The target was an alpha/beta family hydrolase from Alphaproteobacteria. Its binding site combined loops and short helical stretches, with aromatic side chains lying close to several charged ones. The binder was a 66-residue minibinder with three helices.

Target sequence: MKNLICGLALLVAATAPATARGTTAGSDSNSATPIHFGTSHEITSSVLGETRTVNVWLPPEHDTAEMPYTVLYLIDGGVEQDFPHIAGLAQLGVISWQYEPLIVVGIETTERIHELTPAPEDARYRTQFDTSGGAEAFRAYIAQDVIPFIEATYRVGERRAVIGESLAGLFIVDTLLEQPDLFDDYISVSPSLWWDDQAVAGRAAERLAAAGHSDTRVYLTMGDEGGTMQAGLDTLLAALDAVEGAPEYRYVDRRETETHSTIYHGAALDALRWLYPYPPYDYGATPWYLIEGGQPDQAANEGNE

Starting binder: RRRRRRRFDDEDREAFEEMKRIHDLINWDEDLGEFLDNFDPDDPDDDDLDEFYDYLDLFYYLFFKR

In silico complex, binder last:
């Protein structure tokens, strides 16, 4: 939209020049420009009754790409949370040809125990975690406020992906089971399946059997957490294997190489490579740089003296 | 500005008791459970304190994500 410029000509009297010259200049002897990486949005949520932050990273060519890009929704996607490193993986995919370009939408969380847990049925959990159980409302916020805002604001593809770790990983598994049509690709890293005495995993077989999952894909992984985290995961995996019509899934066991603290970034990279592989191109005898959309496999490094 | 000293204070004791109460319920990690069962809040040595603060950071990460 072009700004209208008012044609009002203001007669500027030749007034005394500004006299306070020495008051400000010395503090800015070097130039500094903020680095822009993405866009932060404030969303007024009728579901939550408050204003929330959503952060967006766009691949450079998203507006002109032949096909619109899949949106990767990131739970715990604040700028002080996981937005920088997950959006950085999406950027890496573009600049290194490792996977298809993605739009990243970081959904900030502020009260994670409340927002990311289903209502506990176990009275001990209700007592210990008395602010918990807001996952249904948080899912409704995503479905009714975030997704419609993003799809109205940006050119996006039809597939929706979701990623998260720990409590966000639990929320993602719970969403797969309770509202499987909300996303197409579910990436859950070290999900907190200890929640509510493992009740989420305990109902997985029933929930998976109650819904169809055509075209749904699930990526699961866990580090060396053990205990009730691993027990919950084993139950979920058994349900995914046993239930006819369960979604396609990939489980990567990282218990020998990763901890809860170290697992996320590398697991996310692997998940993106699995879900969105950049198709290899056979250039034949034609050098890659002569082919539109070509990429270097082996740039000849020849000295022509 | 004074350098941080490794001193187990009343706030640390409260954090230990909370961590133990939560872990006794959720029984998430066997190594953490063993550490909590063997930790002496009345006379921890330096290695115990280092491990305690490492677990406290991990515990905080699990629930609050920094």
């Amino acid at each position: 939209m072009k700004n209208l410029i008012c044609g009002l000509a203001l007669l500027v009297a030749a007034t005394a020049p500004a006299t306070a010259r020495g008051t400000t200049a010395g503090s800015d002897s070097n130039s500094a420009t903020p680095i822009h990486f993405g866009t932060s949005h404030e969303i007024t949520s009728s579901v939550l009754g408050e204003t929330r932050t959503v952060n967006v990273w766009l691949p450079p060519e998203h507006d002109t790409a032949e096909m619109p890009y899949t949106v990767l929704y990131l739970i715990d996607g604040g700028v002080e949370q996981d937005f920088p490193h997950i959006a950085g993986l999406a950027q890496l995919g573009v600049i290194s040809w490792q996977y298809e370009p993605l739009i990243v939408v970081g959904i900030e969380t502020t009260e994670r125990i409340h927002e990311l847990t289903p209502a506990p049925e176990d009275a001990r959990y209700r007592t210990q975690f008395d602010t918990s159980g807001g996952a249904e409302a948080f899912r409704a916020y995503i479905a009714q406020d975030v997704i419609p805002f993003i799809e109205a604001t940006y050119r996006v593809g039809e597939r929706r992906a979701v990623i998260g770790e720990s409590l966000a990983g639990l929320f993602i598994v719970d969403t797969l089971l309770e509202q499987p049509d909300l996303f197409d690709d579910y990436i859950s890293v070290s999900p907190s399946l200890w929640w509510d005495d493992q009740a989420v995993a305990g109902r997985a077989a029933e929930r998976l059997a109650a819904a169809g999952h055509s075209d749904t894909r699930v990526y699961l992984t866990m580090g060396d957490e053990g205990g009730t985290m691993q027990a919950g995961l084993d139950t979920l995996l058994a349900a995914l294997d046993a239930v006819e019509g369960a979604p396609e899934y990939r489980y990567v066991d990282r218990r020998e190489t990763e901890t809860h603290s170290t697992i996320y970034h590398g697991a996310a990279l692997d998940a993106l490579r699995w879900l969105y592989p950049y198709p290899p191109y056979d250039y034949g005898a034609t050098p890659w740089y002569l082919i539109e959309g070509g990429q270097p496999d082996q740039a000849a490094n020849e000295g022509n003296e | 500005r004074r350098r941080r000293r490794r001193r187990f204070d009343d706030e640390d004791r409260e954090a230990f008791e909370e961590m133990k109460r939560i872990h006794d319920l959720i029984n998430w990690d066997e190594d953490l459970g063993e550490f909590l069962d063997n930790f002496d809040p009345d006379d921890p040595d330096d290695d115990d304190l280092d491990e305690f603060y490492d677990y406290l950071d991990l515990f905080y990460y699990l629930f609050f994500k920094r």

The structures and binding effects described here were all computed, and none was measured. Names like Y125 always refer to the target, while binder residues are given by position.

The first design changed I to T at position 26, at the end of helix 1. The isoleucine lay against target Y125, F129 and W194, and its backbone hydrogen-bonded to T228. The prediction was that, were the binder to take on this mutation, binding would improve, so it became the running best. Threonine kept the same partners, but the pose shifted: the backbone at position 62 gained a hydrogen bond to R112, and the tryptophan at position 28 left E225. A smaller, more polar side chain may have let the binder settle differently.

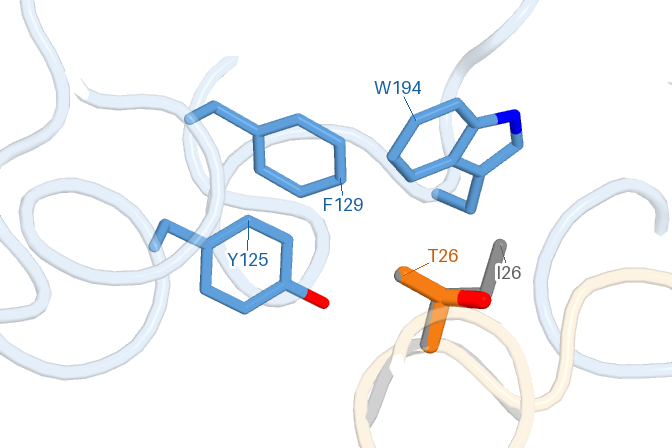
I to T at position 26 beside Y125, F129 and W194, with the old side chain gray, the new one orange and the target's residues blue. Only one of the repeated predictions is pictured each time, with dashes for its possible hydrogen bonds; the discussion ignores those that don't recur across predictions.

The second design combined E to H at position 30, L to R at 58, L to K at 62 and F to L at 64. The glutamate had grazed E225 and G227, both leucines had rested on H260, and the phenylalanine had brushed R112. Position 62 also had its backbone bond to R112. Per the model, this set probably impaired recognition of the target, and it was dropped. The lysine stayed on H260, formed a salt bridge with E225 and moved its backbone bond to S166, but the histidine and arginine found no lasting partner. In the shifted pose, position 28 lost M229 and the tyrosine at position 61 lost E165, which may have outweighed the salt bridge.

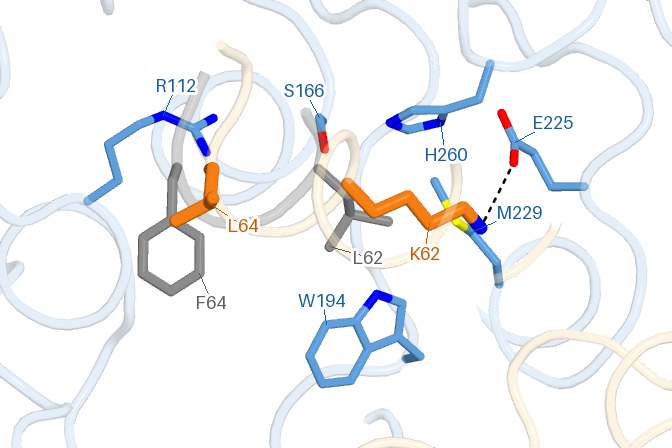
L to K at position 62 and F to L at 64, with R112, S166, E225 and H260.

The third design changed T to V at position 26, where threonine sat against Y125, F129 and W194. Our calculations indicated that this disfavored complex formation, so threonine stayed. Valine kept the same contacts, including the backbone bond to T228, and position 64 even picked up L4 and L8, so the contacts did not explain the loss. Valine is nearly threonine's shape, with a methyl in place of the hydroxyl. Since isoleucine also did worse, the hydroxyl probably mattered more than size.

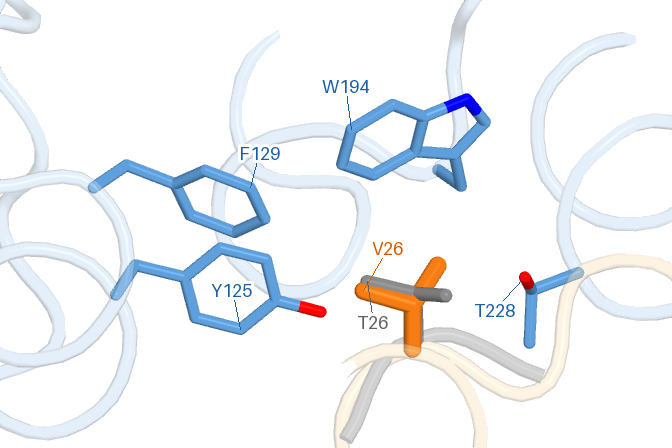
T to V at position 26, with Y125, F129, W194 and T228.

The fourth design made D to K at position 29, E to P at 30 and L to P at 58. The acidic residues had only skimmed the target loop around E225, and the leucine had leaned on H260. The predicted affinity trailed that of the running best, and the set was discarded. The lysine paired with D224 and the proline at 30 met G226 and G227, but the proline at 58 merely grazed S261. Position 26 also lost F129, and the lysine at 65 came close to the like-charged R112. Proline has no backbone NH, so placing it within helix 3 may have distorted that helix.

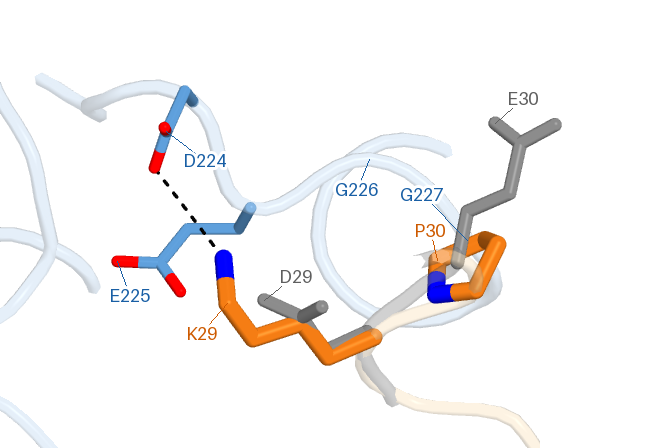
E to P at position 30 and D to K at 29, with target residues D224 through G227.

The fifth design took L to N at position 62, F to L at 63 and K to W at 65. The leucine had touched H260 and the phenylalanine I113, F129 and W194, and both had backbone bonds to R112. The lysine had lain along D76 and R112, making salt bridges with D82 and E165. These mutations were expected to weaken the complex and were not kept. Asparagine retained only H260, the new leucine only W194, and tryptophan made just a backbone bond to R112. As the pose moved, the arginine at position 66 took over the salt bridges, but positions 28, 58 and 61 lost contacts. Replacing the charge was apparently not enough to offset the poorer packing.

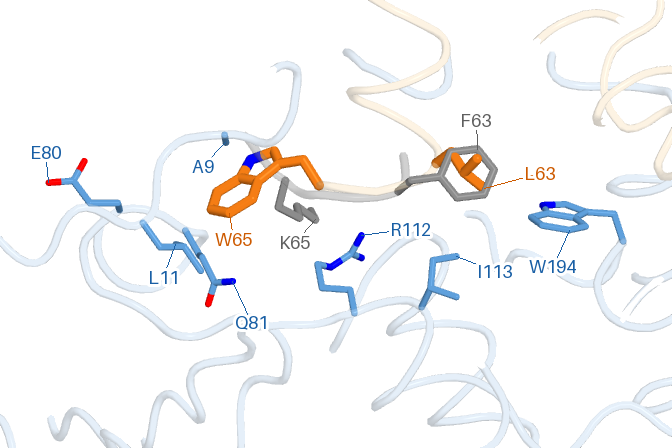
F to L at position 63 and K to W at 65, with R112, I113 and W194 among the residues drawn.

The sixth design brought together A to L at position 15, N to G at 27, D to N at 29 and E to D at 30. The alanine had no regular partner, the asparagine bonded to T228 through its backbone, and the acidic pair lightly touched the E225 loop. Were the binder to adopt these mutations, the modelled result would be better binding, and all four were carried forward. Leucine just reached L8, and glycine preserved the T228 bonds. The new asparagine hydrogen-bonded to the E225 backbone, while the aspartate at 30 lay against G226 and bonded to the backbones of E225 and G227. Short polar side chains and a flexible glycine plausibly fitted this loop's exposed backbone, though no single mutation could be credited.

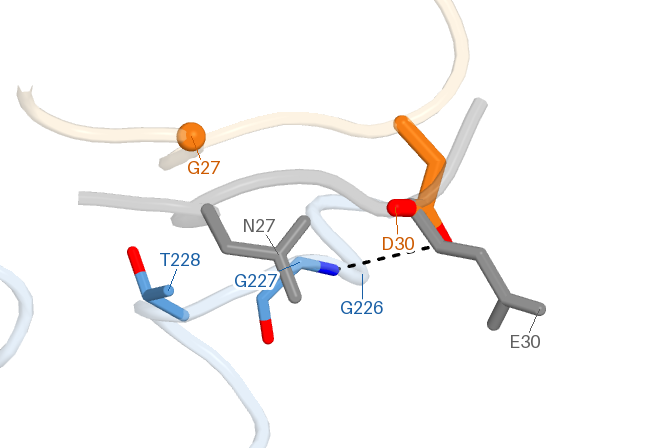
E to D at position 30 and N to G at 27, with G226, G227 and T228.

The seventh design changed W to M at position 28, in the loop after helix 1, where the tryptophan rested on W194. Per the model, this probably left recognition intact, and the running best stood. Methionine also lay on W194, and position 29 gained a hydrogen bond to E225. A flexible nonpolar chain seemed to serve as well as a large ring.

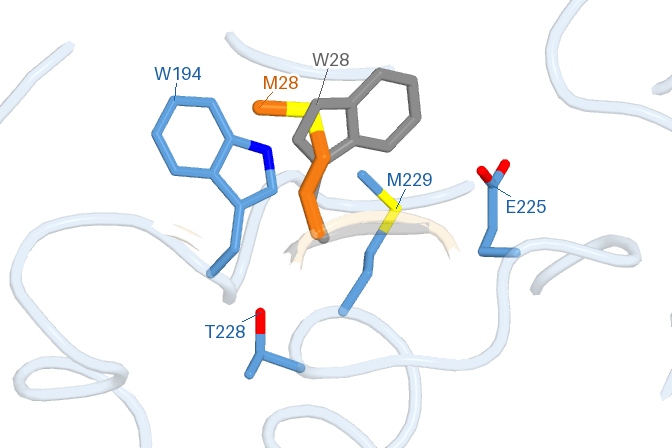
W to M at position 28, with W194, E225, T228 and M229.

The eighth design made E to R at position 14, D to N at 31, L to I at 56 and Y to H at 60. The glutamate had a salt bridge with K2, and the aspartate sat near the like-charged D224. The leucine brushed L8, and the tyrosine covered L8, L11 and V12. Our calculations indicated that the set was roughly neutral toward complex formation, and it was not adopted. Asparagine hydrogen-bonded to the D224 backbone, while the other three lost regular contact. Either relieving the repulsion balanced those losses, or these contacts contributed little.

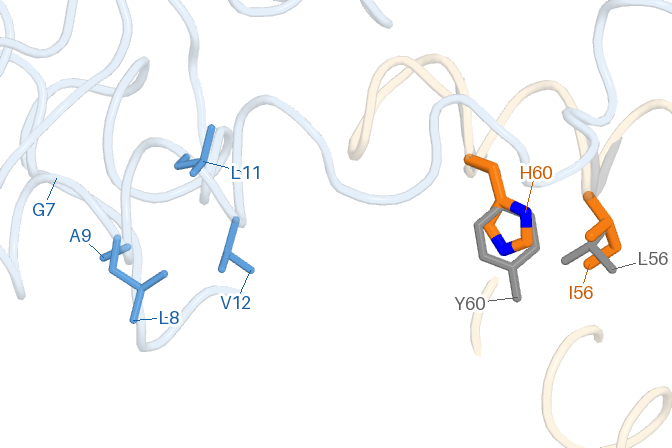
Y to H at position 60 and L to I at 56, with L8, L11 and V12.

The ninth design changed L to I at position 62, whose only contact by then was the backbone bond to R112. The computed affinity about equaled that of the running best, so leucine remained. Isoleucine kept the bond and added contact with H260. That fitted a conservative swap at a position held largely through its backbone.

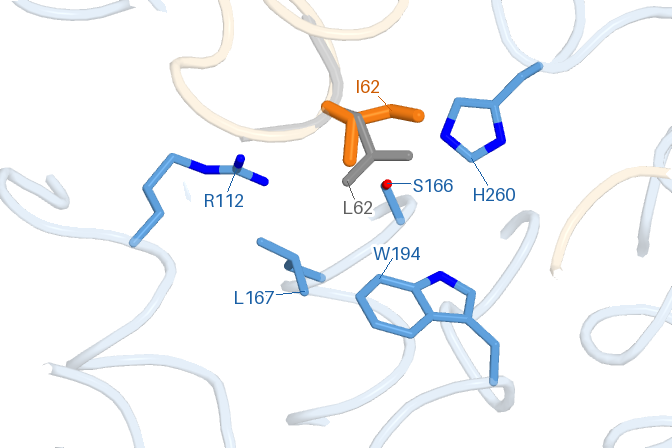
L to I at position 62, with R112, S166 and H260.

The tenth design combined I to M at position 22, L to W at 56, Y to P at 60 and F to D at 63. The isoleucine had touched L4, Q128 and F129, the leucine had grazed L8, and the tyrosine had covered L8, L11 and V12. The phenylalanine had nestled among I5, I113, F129 and W194, with its backbone bonded to R112. This set was expected to weaken the complex greatly and was dropped. Methionine kept Q128 and F129, tryptophan and proline made no sustained contact, and aspartate turned to S166 and L167. The pose shifted, bringing position 64 onto F129 and pulling position 61 off E165 and H260. Likely causes were a charge replacing a ring in a nonpolar pocket and a proline inside helix 3.

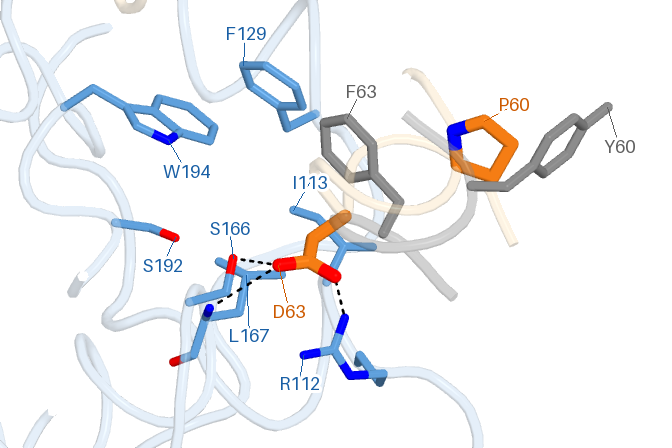
F to D at position 63 and Y to P at 60, with I113, F129, S166, L167 and W194.

The eleventh design changed E to T at position 11 in helix 1, where glutamate only just reached target L11. Had the binder taken this on, the predicted result would have been essentially no change in binding, so it was left out. Threonine made no consistent contact, suggesting that the position lay at the fringe of the interface.

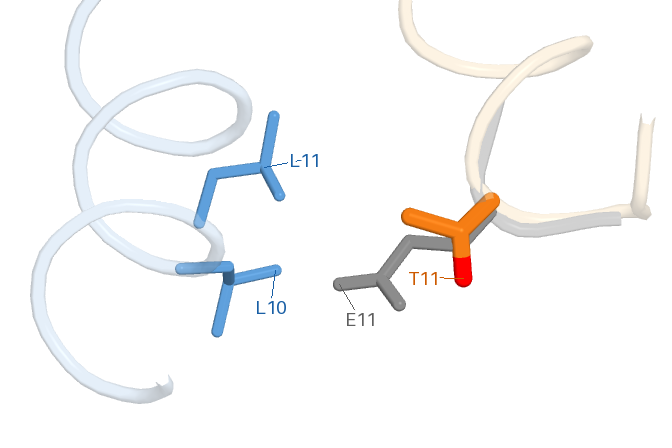
E to T at position 11, with target L10 and L11.

The twelfth design changed E to W at position 11, again replacing that glancing contact with target L11. Per the model, recognition probably stayed about the same, and glutamate remained. Even tryptophan found no stable partner, so side-chain size seemed to matter little here.

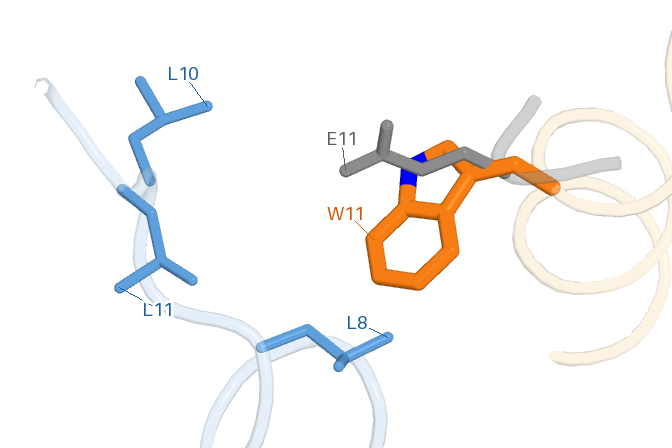
E to W at position 11, with target L8, L10 and L11.

The thirteenth design made L to N at position 25, N to D at 29, Y to T at 61 and F to L at 64. The leucine had lain against R124, Y125 and Q128, and the asparagine had bonded to the E225 backbone. The tyrosine had hydrogen-bonded to E165 and leaned on H260, while the phenylalanine touched I5, L8 and A9. Our calculations indicated that the set strongly disfavored complex formation, and it was discarded. The binder could not be placed reliably, so no new contacts could be read. Shrinking or polarizing packing residues on helices 1 and 3 together may have removed too much support.

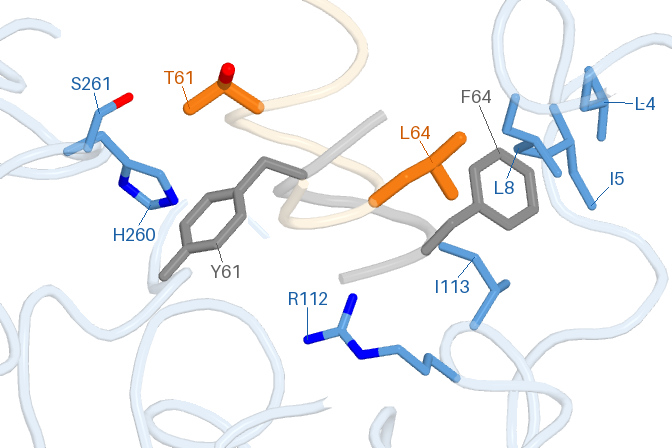
Y to T at position 61 and F to L at 64, with I5, L8 and H260 among the residues drawn.

The fourteenth design took L to S at position 25, D to S at 30 and K to Q at 65. These residues had supplied, respectively, the packing against R124, Y125 and Q128, the bonds to the E225 loop, and the salt bridges with D82 and E165. The predicted affinity fell far below that of the running best, which was retained. Again no trustworthy pose emerged. Both designs that put a small polar residue at position 25 ended this way, hinting that the leucine mattered, although losing the lysine's charge could also have contributed.

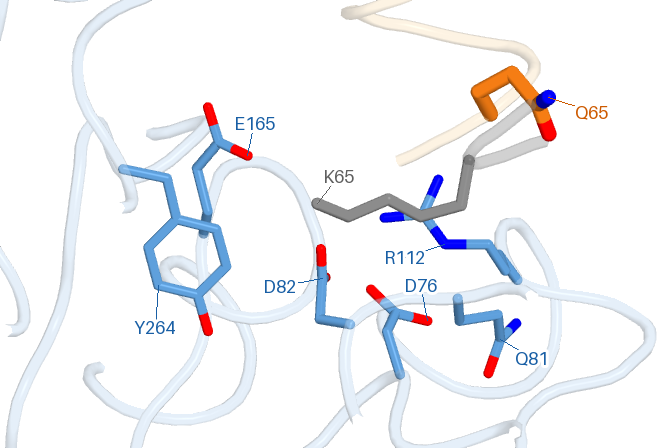
K to Q at position 65, with D76, D82, R112 and E165.

The fifteenth design combined R to D at position 21, W to M at 28 and L to I at 62. The arginine had lightly touched K2 and Q128, the tryptophan had rested on W194, and the leucine's backbone had bonded to R112. These mutations were expected to strengthen the complex, and all three were kept. Aspartate only grazed Q128, methionine held W194, and isoleucine added H260 to the R112 bond. The glutamate at position 18 gained contact with M1 and hydrogen bonds to the backbones of M1 and K2. Removing a positive charge near K2 may have helped the target's N-terminus approach. The other two mutations had each been neutral alone, which pointed to position 21, but a combined effect remained possible.

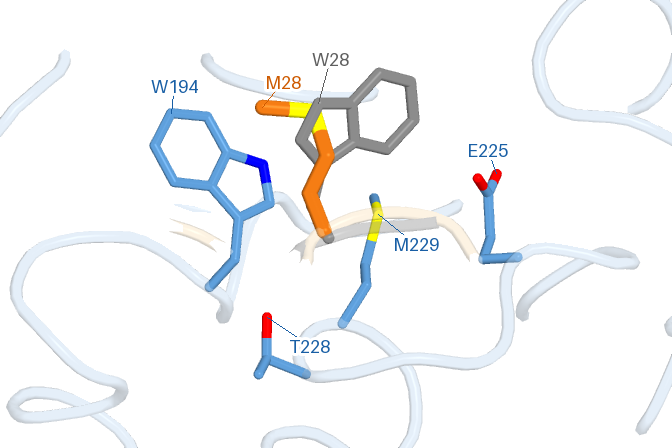
W to M at position 28, with W194, E225, T228 and M229.

That design was the best overall, with a confidently modelled interface and predicted binding far better than that of the starting binder.

Final binder: RRRRRRRFDDEDRELFEEMKDIHDLTGMNDDLGEFLDNFDPDDPDDDDLDEFYDYLDLFYYIFFKR

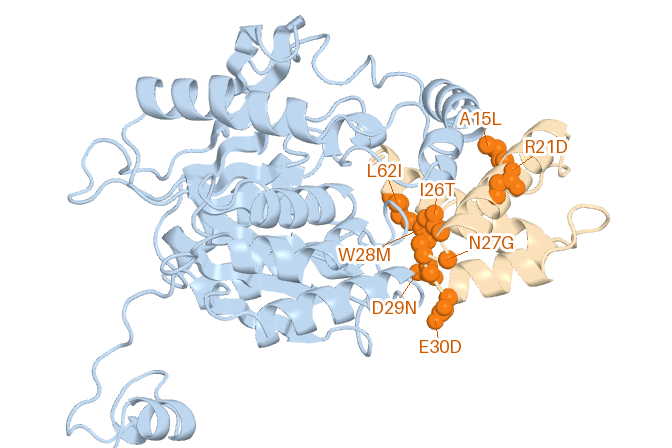
The whole final complex, with the target pale blue, the binder pale orange and the side chains that differ from the start as orange spheres.

For this target, the predictions favored nonpolar side chains at positions 22 and 25 against the Y125, Q128 and F129 surface, with threonine preferred to isoleucine or valine at 26. Along the target's E225 to T228 loop, they favored glycine at 27 and short hydrogen-bonding residues at 29 and 30. On helix 3 and just beyond it, the favored arrangement had tyrosine at 61 reaching E165 and H260, phenylalanine at 63 among I113, F129 and W194, and lysine at 65 pairing with D82 and E165. Leucine at 15, glutamate at 18 and phenylalanine at 64 met the target's N-terminal end, with aspartate nearby at 21. Position 28 accepted tryptophan or methionine, 62 accepted leucine or isoleucine, and 11 was indifferent to the changes tried.

The things to avoid were prolines within helix 3, small polar residues at 25, smaller or charged replacements at 61 and 63, and loss of the positive charge at 65. Those warnings all came from designs with several mutations, so they were less certain than the predicted preference for threonine at position 26.